Side-chain preferences of a nanobody against a Fundidesulfovibrio VOC domain-containing protein

An arginine projects from one helix of the target, a VOC domain-containing protein from Fundidesulfovibrio, offering both a positive charge and a long aliphatic stem. The site around it is largely helical, with a strand phenylalanine and several loop residues nearby. The binder is a nanobody (VHH). Every structure and effect described here is a prediction, and none rests on a binding measurement.

Target sequence: MSAVSLTPNLMVENVHRAAAFWCGLLGFTFRMGVDSARGFHQALDPGADLVYAQFVSGSCEVMVQRRDSLGGELPLLAGRPTGGAFTLYLQVDDLEALHARLKDAVTTVKGPETAFYGMREWYVTDPDGTVVCLAQPAGA

Starting nanobody: QVQLVESGGGLVQVGGSLRLSCVVSGSISIYNIMGWYRQAPGKRREMVADIYVDGDADYAGSVKGRFTISRDNAKKTSYLQMNNVKPEDTGVYYCRLLGLDAYWGQGTQVTVSS

This is the structural model for those sequences.
Amino acid sequence: MSAVSLTPNLMVENVHRAAAFWCGLLGFTFRMGVDSARGFHQALDPGADLVYAQFVSGSCEVMVQRRDSLGGELPLLAGRPTGGAFTLYLQVDDLEALHARLKDAVTTVKGPETAFYGMREWYVTDPDGTVVCLAQPAGA
Amino acid sequence: QVQLVESGGGLVQVGGSLRLSCVVSGSISIYNIMGWYRQAPGKRREMVADIYVDGDADYAGSVKGRFTISRDNAKKTSYLQMNNVKPEDTGVYYCRLLGLDAYWGQGTQVTVSS
């Protein structure tokens, strides 16, 4: 038996805020969402009370789920702060261009800097405090 | 090409109200963040308010409870309702559209007089 895929599902306070970060700033595509009445959305509807969404970029996928929906499904998570104790390592095709474009629009946690293992890395937070490492091989 | 045009600035008495508008022309992503920033003479430009496409908003502490940001997605317009204005609210108010790029308006002057 082997894994087929792995997709993070991030607890968020607001799906539209998450879409602004992942789609608006990072260029992911909104693939689908679910509203509080179990309605399905193939495009972002600003008026929908969204509780879940999928964002995609190439083979990369991130899911987000609003606290009340995720906490209702998994009570263990309901009272936890968003953002978690992990990072998402996102390799990108042009980190320096991305940094130049976004440095004044997102919160920097660390970098950009080159790690000893040869990766150029820039740590930022999304609106819910999730730490995303935007990365690229140095000299790429 | 994306352009932002502010309107509604002017002179307002302390404790008064003023409403600013920002109209966006051109093609924009639905995932954008609209906002209002201000710059007083000799100071850095500072955030006043941001608003997401669903109407959720963030405010600077200095304006919270007094200013309200809103948006009309169909008209590609944001509004800043300024109530109970204070002398420190004097400055040039800029609208901003943030997405894959950042766009700024030319600014509109607000002057709070006693």

Residues are numbered sequentially along each chain, without an antibody numbering scheme. The arginine is target R17. Each step mutates the baseline, meaning the best design so far, and is compared with it.

Step 1. I30V, Y31H and I33V alter CDR1 together. Binder I30 rests on target L44 and P46, Y31 on target C23, G24, F30 and L44, and I33 on target A20. By the model, the variant is far less likely to bind, and it is dropped. No reliable pose is found. All three side chains shrink, which may remove too much nonpolar surface, but their effects cannot be separated.

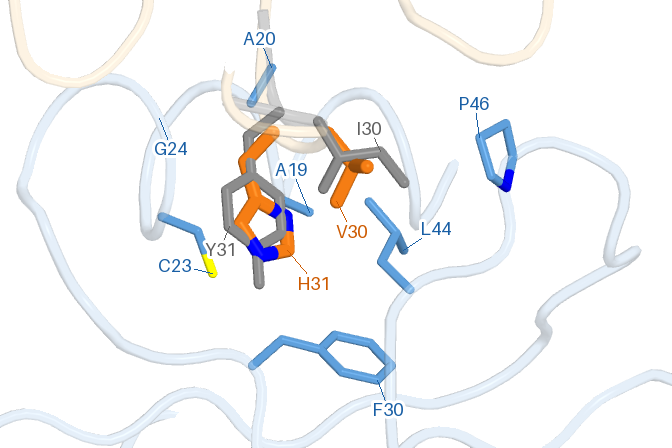
Y31H and I30V near target C23, G24, F30, L44 and P46, with old side chains in gray, new ones in orange and target residues in blue. Each close-up shows one of several predicted models, with close polar atoms joined by dashes; a bond that most other predictions lack is treated as absent in the text.

Step 2. Y52R replaces a CDR2 tyrosine that lies against target R17 and A20. Binding becomes much less likely in the model, which cannot place the variant with confidence. The mutation removes a flat packing surface and would put a positive charge beside R17, and either could be responsible. Y52 stays.

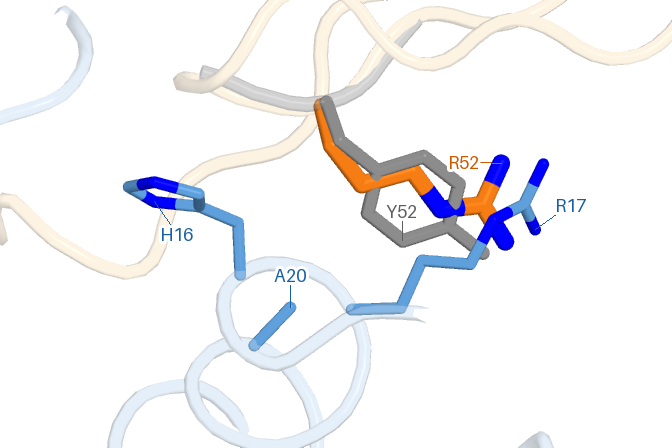
Y52R overlaid on the baseline pose, beside target H16, R17 and A20.

Step 3. L100Q changes a CDR3 leucine whose backbone hydrogen-bonds to the backbone of target G24 and to target R101. The model rates this design more likely to bind, and it becomes the baseline. Q100 keeps the same backbone bonds, so the contacts do not explain the gain. A polar side chain may simply suit the surroundings better.

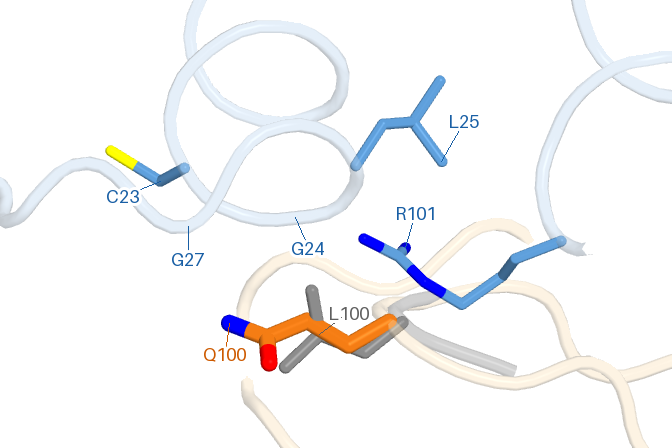
L100Q near target C23, G24, L25 and R101.

Step 4. I30R and Y31L in CDR1 are combined with D54N in CDR2. I30 now touches target L44, Y31 covers the patch around target F30, and D54 hydrogen-bonds to target N14 while leaning on H16. The combination is far less likely to bind, by the model, and is set aside with no dependable pose. A charge against leucine, a lost aromatic ring and a neutralized aspartate are all plausible causes.

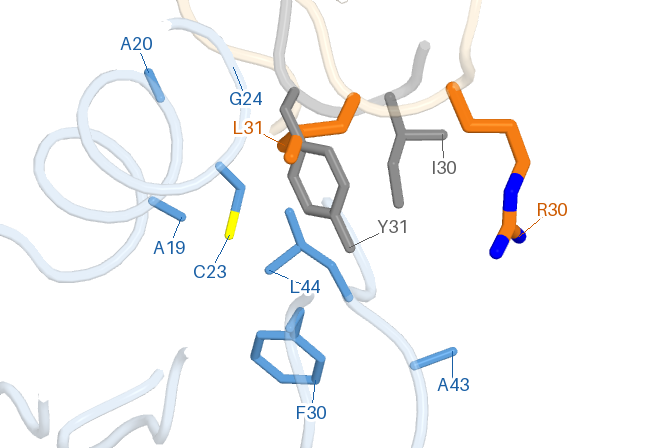
Y31L and I30R near target C23, G24, F30 and L44.

Step 5. G99T adds a side chain to a CDR3 glycine that only grazes target G24, L25 and R101. The modelled likelihood of binding is essentially unchanged, so G99 is retained. T99 still just brushes G24 and L25, and binder Y52 gains a hydrogen bond to R17 without evident benefit. Threonine seems to fit here while adding little.

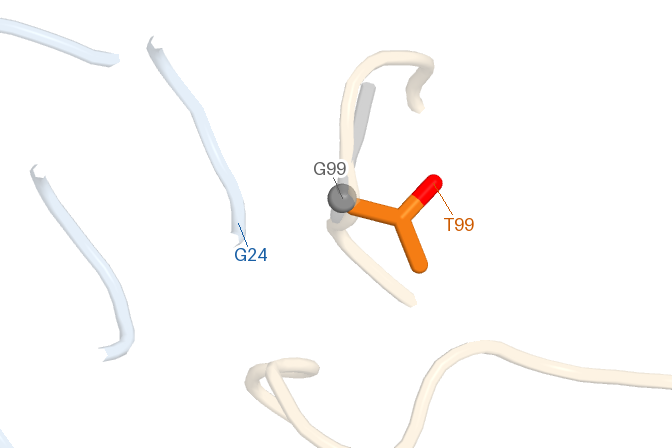
G99T beside target G24.

Step 6. Y31V, Y52D and D56V span CDR1 and CDR2. The tyrosines cover the target's F30 patch and its R17 and A20, respectively, while D56 hydrogen-bonds to target N14 and forms a salt bridge with R17. The model finds the variant much less likely to bind and settles on no clear pose. Losing both rings is a reasonable explanation, though no mutation is isolated. None is kept.

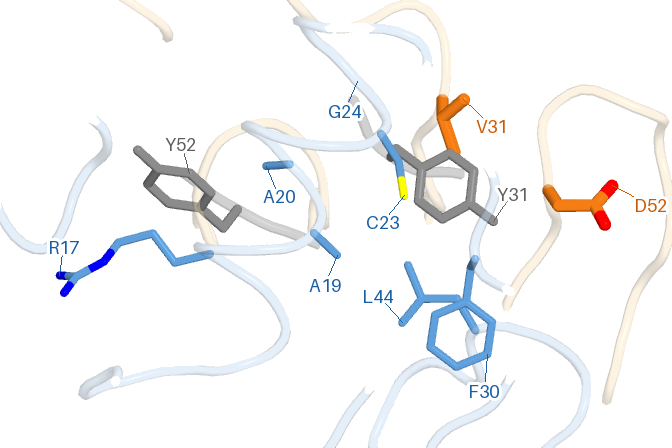
Y31V and Y52D near target R17, A20, C23, F30 and L44.

Step 7. Y31N acts alone on the tyrosine that spans target C23, G24, F30 and L44. Predicted binding is far less likely, and the baseline stands. N31 reaches only C23. New hydrogen bonds, from the binder's G99 backbone to target R101 and from Q100 to the backbone of target C23 and G24, do not compensate. The mostly nonpolar patch appears to need a broad side chain over it.

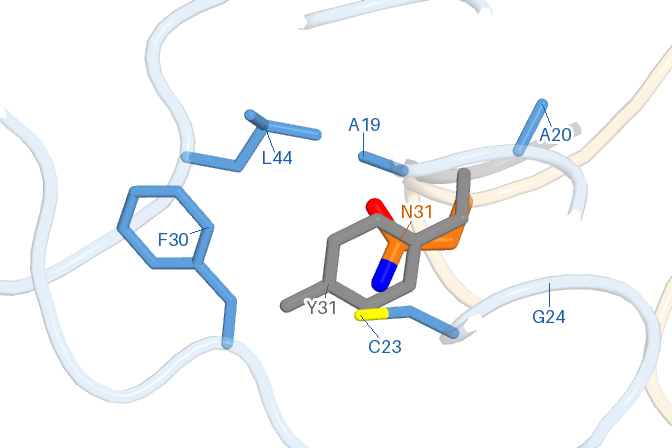
Y31N near target C23, G24, F30 and L44.

Step 8. Y31F, D56Y and D101N change one residue in each CDR. Y31 sits on the target's F30 patch, D56 bonds to target N14 and R17, and binder D101 is barely in contact with target R101. This design is more likely to bind, by the model, and all three mutations carry forward. F31 keeps the tyrosine's contacts and adds target A19. Y56 trades the polar bonds for packing on N14 and R17, N101 remains marginal, and binder D54 gains a hydrogen bond to target H16. Improved aromatic packing could account for the gain, but no single mutation can be credited.

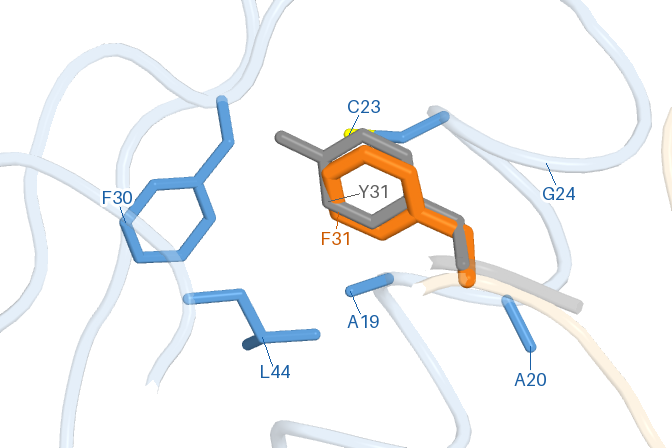
Y31F near target A19, C23, G24, F30 and L44.

Step 9. Y56W enlarges the CDR2 ring that lies on target N14 and R17. The model again judges binding more likely, and W56 enters the baseline. The tryptophan contacts target E13 and N14 and no longer packs on R17. Its broader face probably covers this loop better, as even polar residues offer carbon atoms for a ring to rest on.

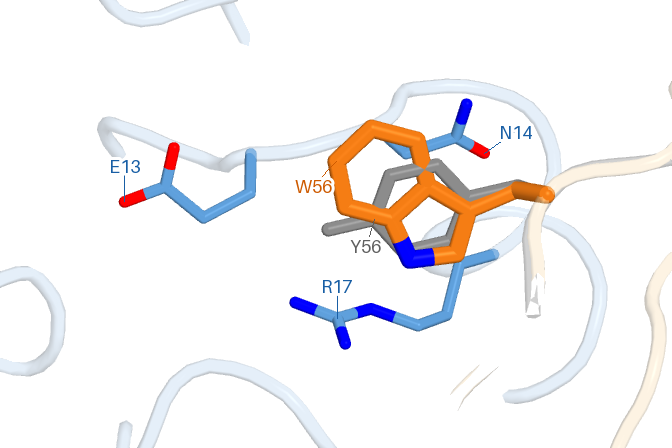
Y56W near target E13, N14 and R17.

Step 10. D54S shortens the CDR2 aspartate that hydrogen-bonds to target N14 and H16 and also packs on H16. The variant is much less likely to bind in the model, so D54 remains. S54 still touches H16 but makes neither hydrogen bond. Serine presumably lacks the reach and the paired oxygens that let a carboxylate bridge these residues.

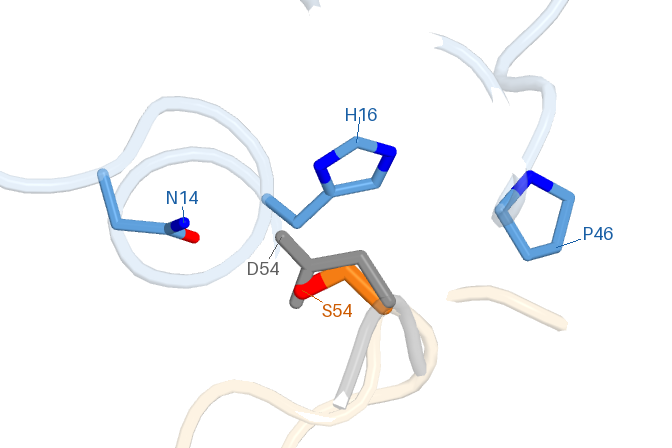
D54S near target N14, H16 and P46.

Step 11. W56D restores the starting residue in place of the tryptophan on target E13 and N14. By the model, binding is far less likely, and W56 is kept. D56 hydrogen-bonds to N14 but does not recover its salt bridge with R17. Binder Q100 regains a backbone bond with target G24, while F31 loses contact with G24 and D54 loses its bond to H16. The ring may therefore help seat the neighboring contacts as well as supply its own.

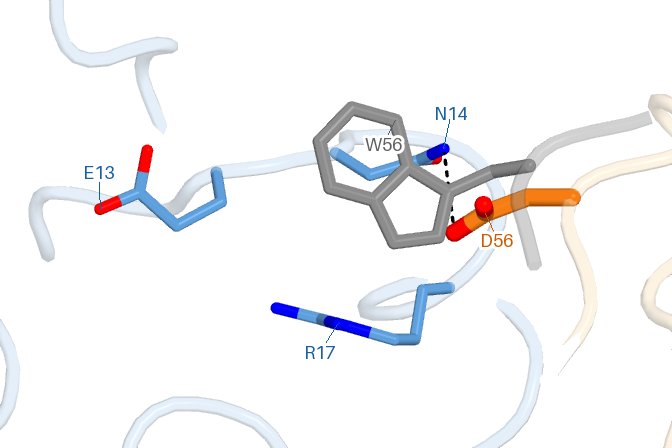
W56D near target E13, N14 and R17.

Step 12. V53F puts a ring in place of the CDR2 valine that touches target H16 and P46. The modelled chance of binding falls sharply, and the mutation is discarded. F53 contacts only P46, which binder I30 no longer reaches, although the backbone bond between Q100 and target G24 reappears. Phenylalanine is probably too bulky for this space and crowds its neighbor.

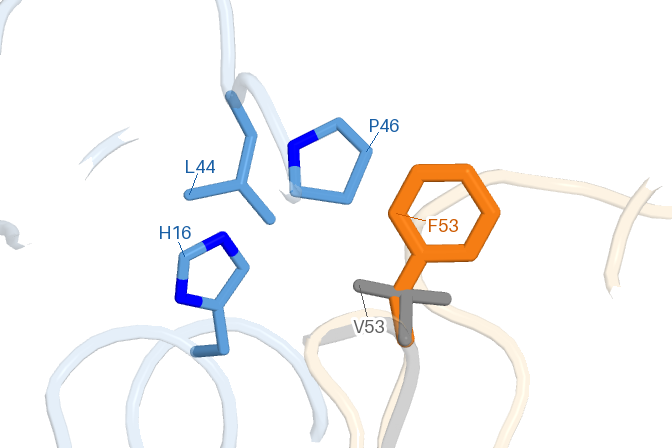
V53F near target H16, L44 and P46.

Step 13. I30T substitutes a smaller, polar residue for the CDR1 isoleucine on target L44 and P46. The design is less likely to bind, by the model, and I30 stays. T30 holds on to L44 but loses P46. Both threonine and isoleucine branch at the beta carbon, so the extra length and nonpolar character of isoleucine are likely what count.

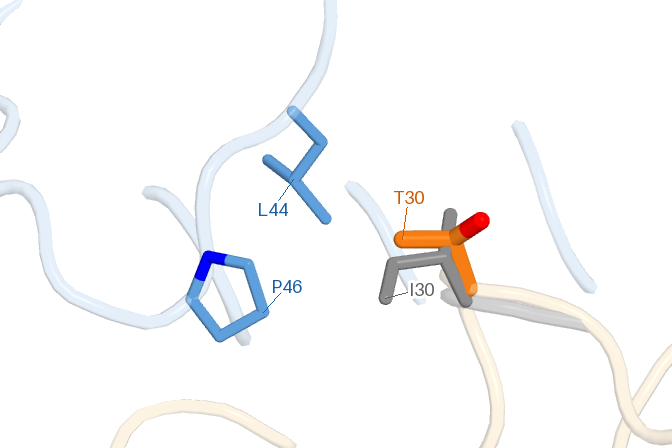
I30T beside target L44 and P46.

Step 14. Y52W and V53N in CDR2 accompany L98V in CDR3. Y52 lies on target R17 and A20, V53 on H16 and P46, and L98 on L25 and A105. The model rates the variant far less likely to bind, and it is not adopted. The pose shifts: W52 extends to target F21, L25 and P127, N53 hydrogen-bonds to the H16 backbone, and V98 retains only A105. Binder F31 leaves C23 and G24 for H16, A20 and P46, and I30 loses L44. The new contacts apparently cannot make up for displacing CDR1, though which mutation drives the shift is unresolved.

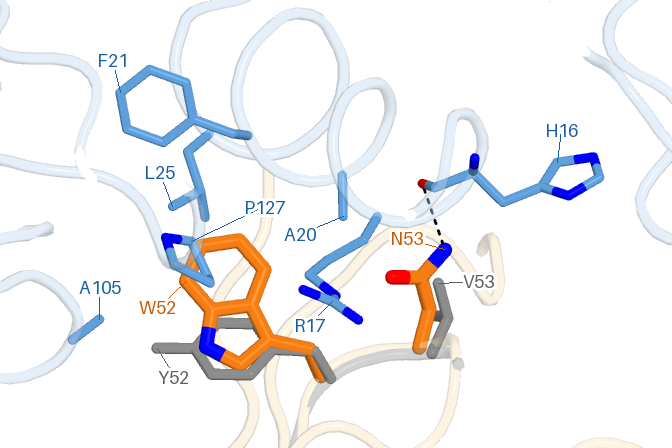
Y52W and V53N, with the old binder overlaid on the new pose, near target H16, R17, A20, F21, L25 and P127.

Step 15. D58W replaces the CDR2 aspartate that forms a salt bridge with target R17. Binding is predicted to be much less likely, with no trustworthy pose, and D58 is retained. With tryptophan already at position 56, the mutation removes the remaining charge partner of R17. The added bulk may also interfere.

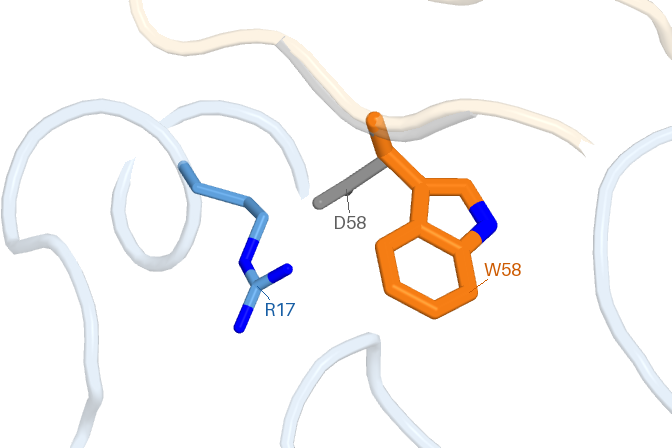
D58W overlaid on the baseline pose, beside target R17.

Step 16. G99I places a branched hydrocarbon side chain at the CDR3 glycine that skims target G24 and L25. In the model this makes binding less likely, so the glycine stays. I99 makes the same faint contacts, and binder N101 now packs on target R101, which does not explain the loss. Since threonine is tolerated, the larger size or greater hydrophobicity of isoleucine may be the difficulty.

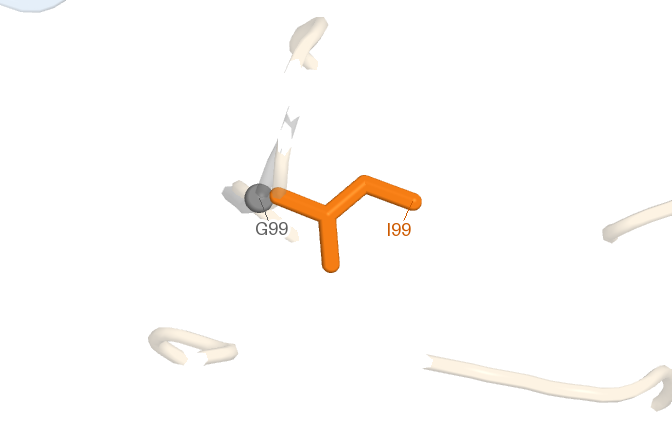
G99I, with no target residue close enough to be drawn.

Step 17. Y52F, D54R and Q100T are made together. Y52 packs on target R17 and A20, D54 bridges N14 and H16, and Q100 lies against target R101 and bonds to it through its backbone. The variant is far less likely to bind, by the model, and cannot be positioned reliably. Given step 10, reversing the charge at position 54 is a natural suspect, but the other mutations may contribute. The baseline is unchanged.

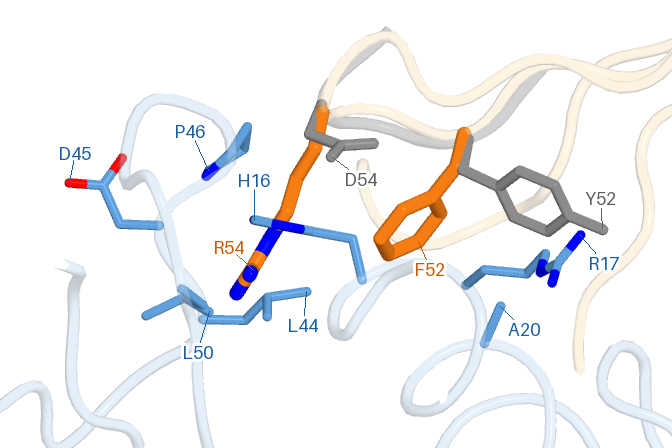
D54R and Y52F overlaid on the baseline pose, near target H16, R17, A20 and P46.

Step 18. D54H exchanges the aspartate between target N14 and H16 for an imidazole ring. The model makes binding much less likely and yields no convincing pose, so the mutation is dropped. Histidine can form hydrogen bonds, but it is bulkier and carries no negative charge. With the serine result, this suggests that the position depends on a compact carboxylate.

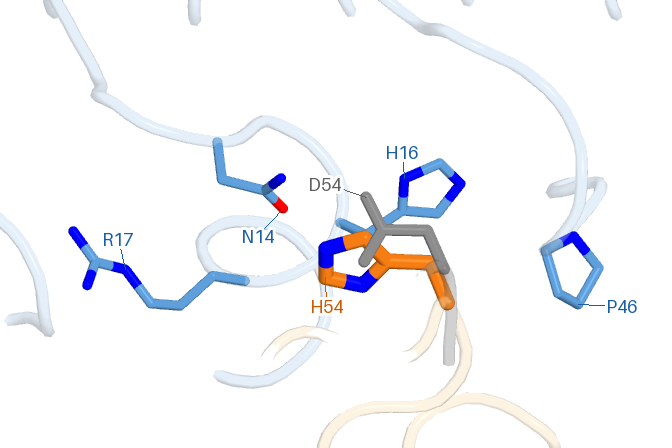
D54H near target N14, H16, R17 and P46.

The best design is the one reached at step 9, carrying Y31F, D56W, L100Q and D101N. By the model, it is far more likely to bind than the starting nanobody, and its interface is predicted with confidence.

Final nanobody: QVQLVESGGGLVQVGGSLRLSCVVSGSISIFNIMGWYRQAPGKRREMVADIYVDGWADYAGSVKGRFTISRDNAKKTSYLQMNNVKPEDTGVYYCRLLGQNAYWGQGTQVTVSS

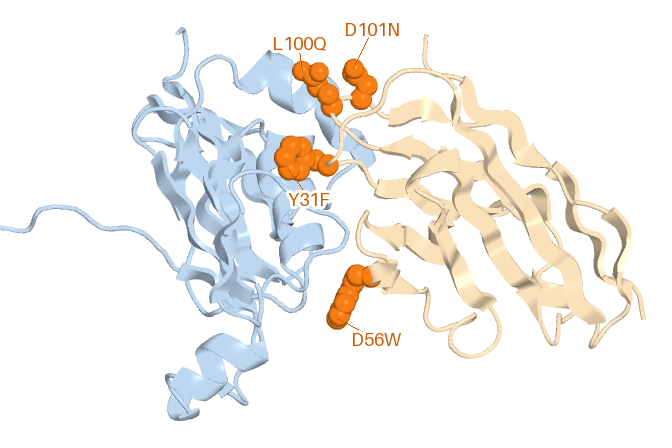
The final complex, with the target in pale blue, the binder in pale orange and the side chains that differ from the start as orange spheres.

The predictions favor a binder that combines nonpolar packing with precisely placed acids. In CDR1, they favor an aromatic ring at position 31 over target A19, C23, G24, F30 and L44, and isoleucine at 30 against L44 and P46. In CDR2, they favor tyrosine at 52 on target R17 and A20, a compact valine at 53, and a broad ring at 56 on E13 and N14, with tryptophan the best of those tried. Aspartates are preferred at 54, for hydrogen bonds to N14 and H16, and at 58, for the salt bridge with R17. In CDR3, glutamine is favored over leucine at 100, beside target R101. Binder I33 and L98 add nonpolar contacts, but neither they nor N101 are tested by a single mutation. The changes to avoid, on these predictions, are smaller polar residues at 30 or 31, arginine at 52, a bulky ring at 53, aspartate at 56, isoleucine at 99, and loss of the acid at 54 or 58.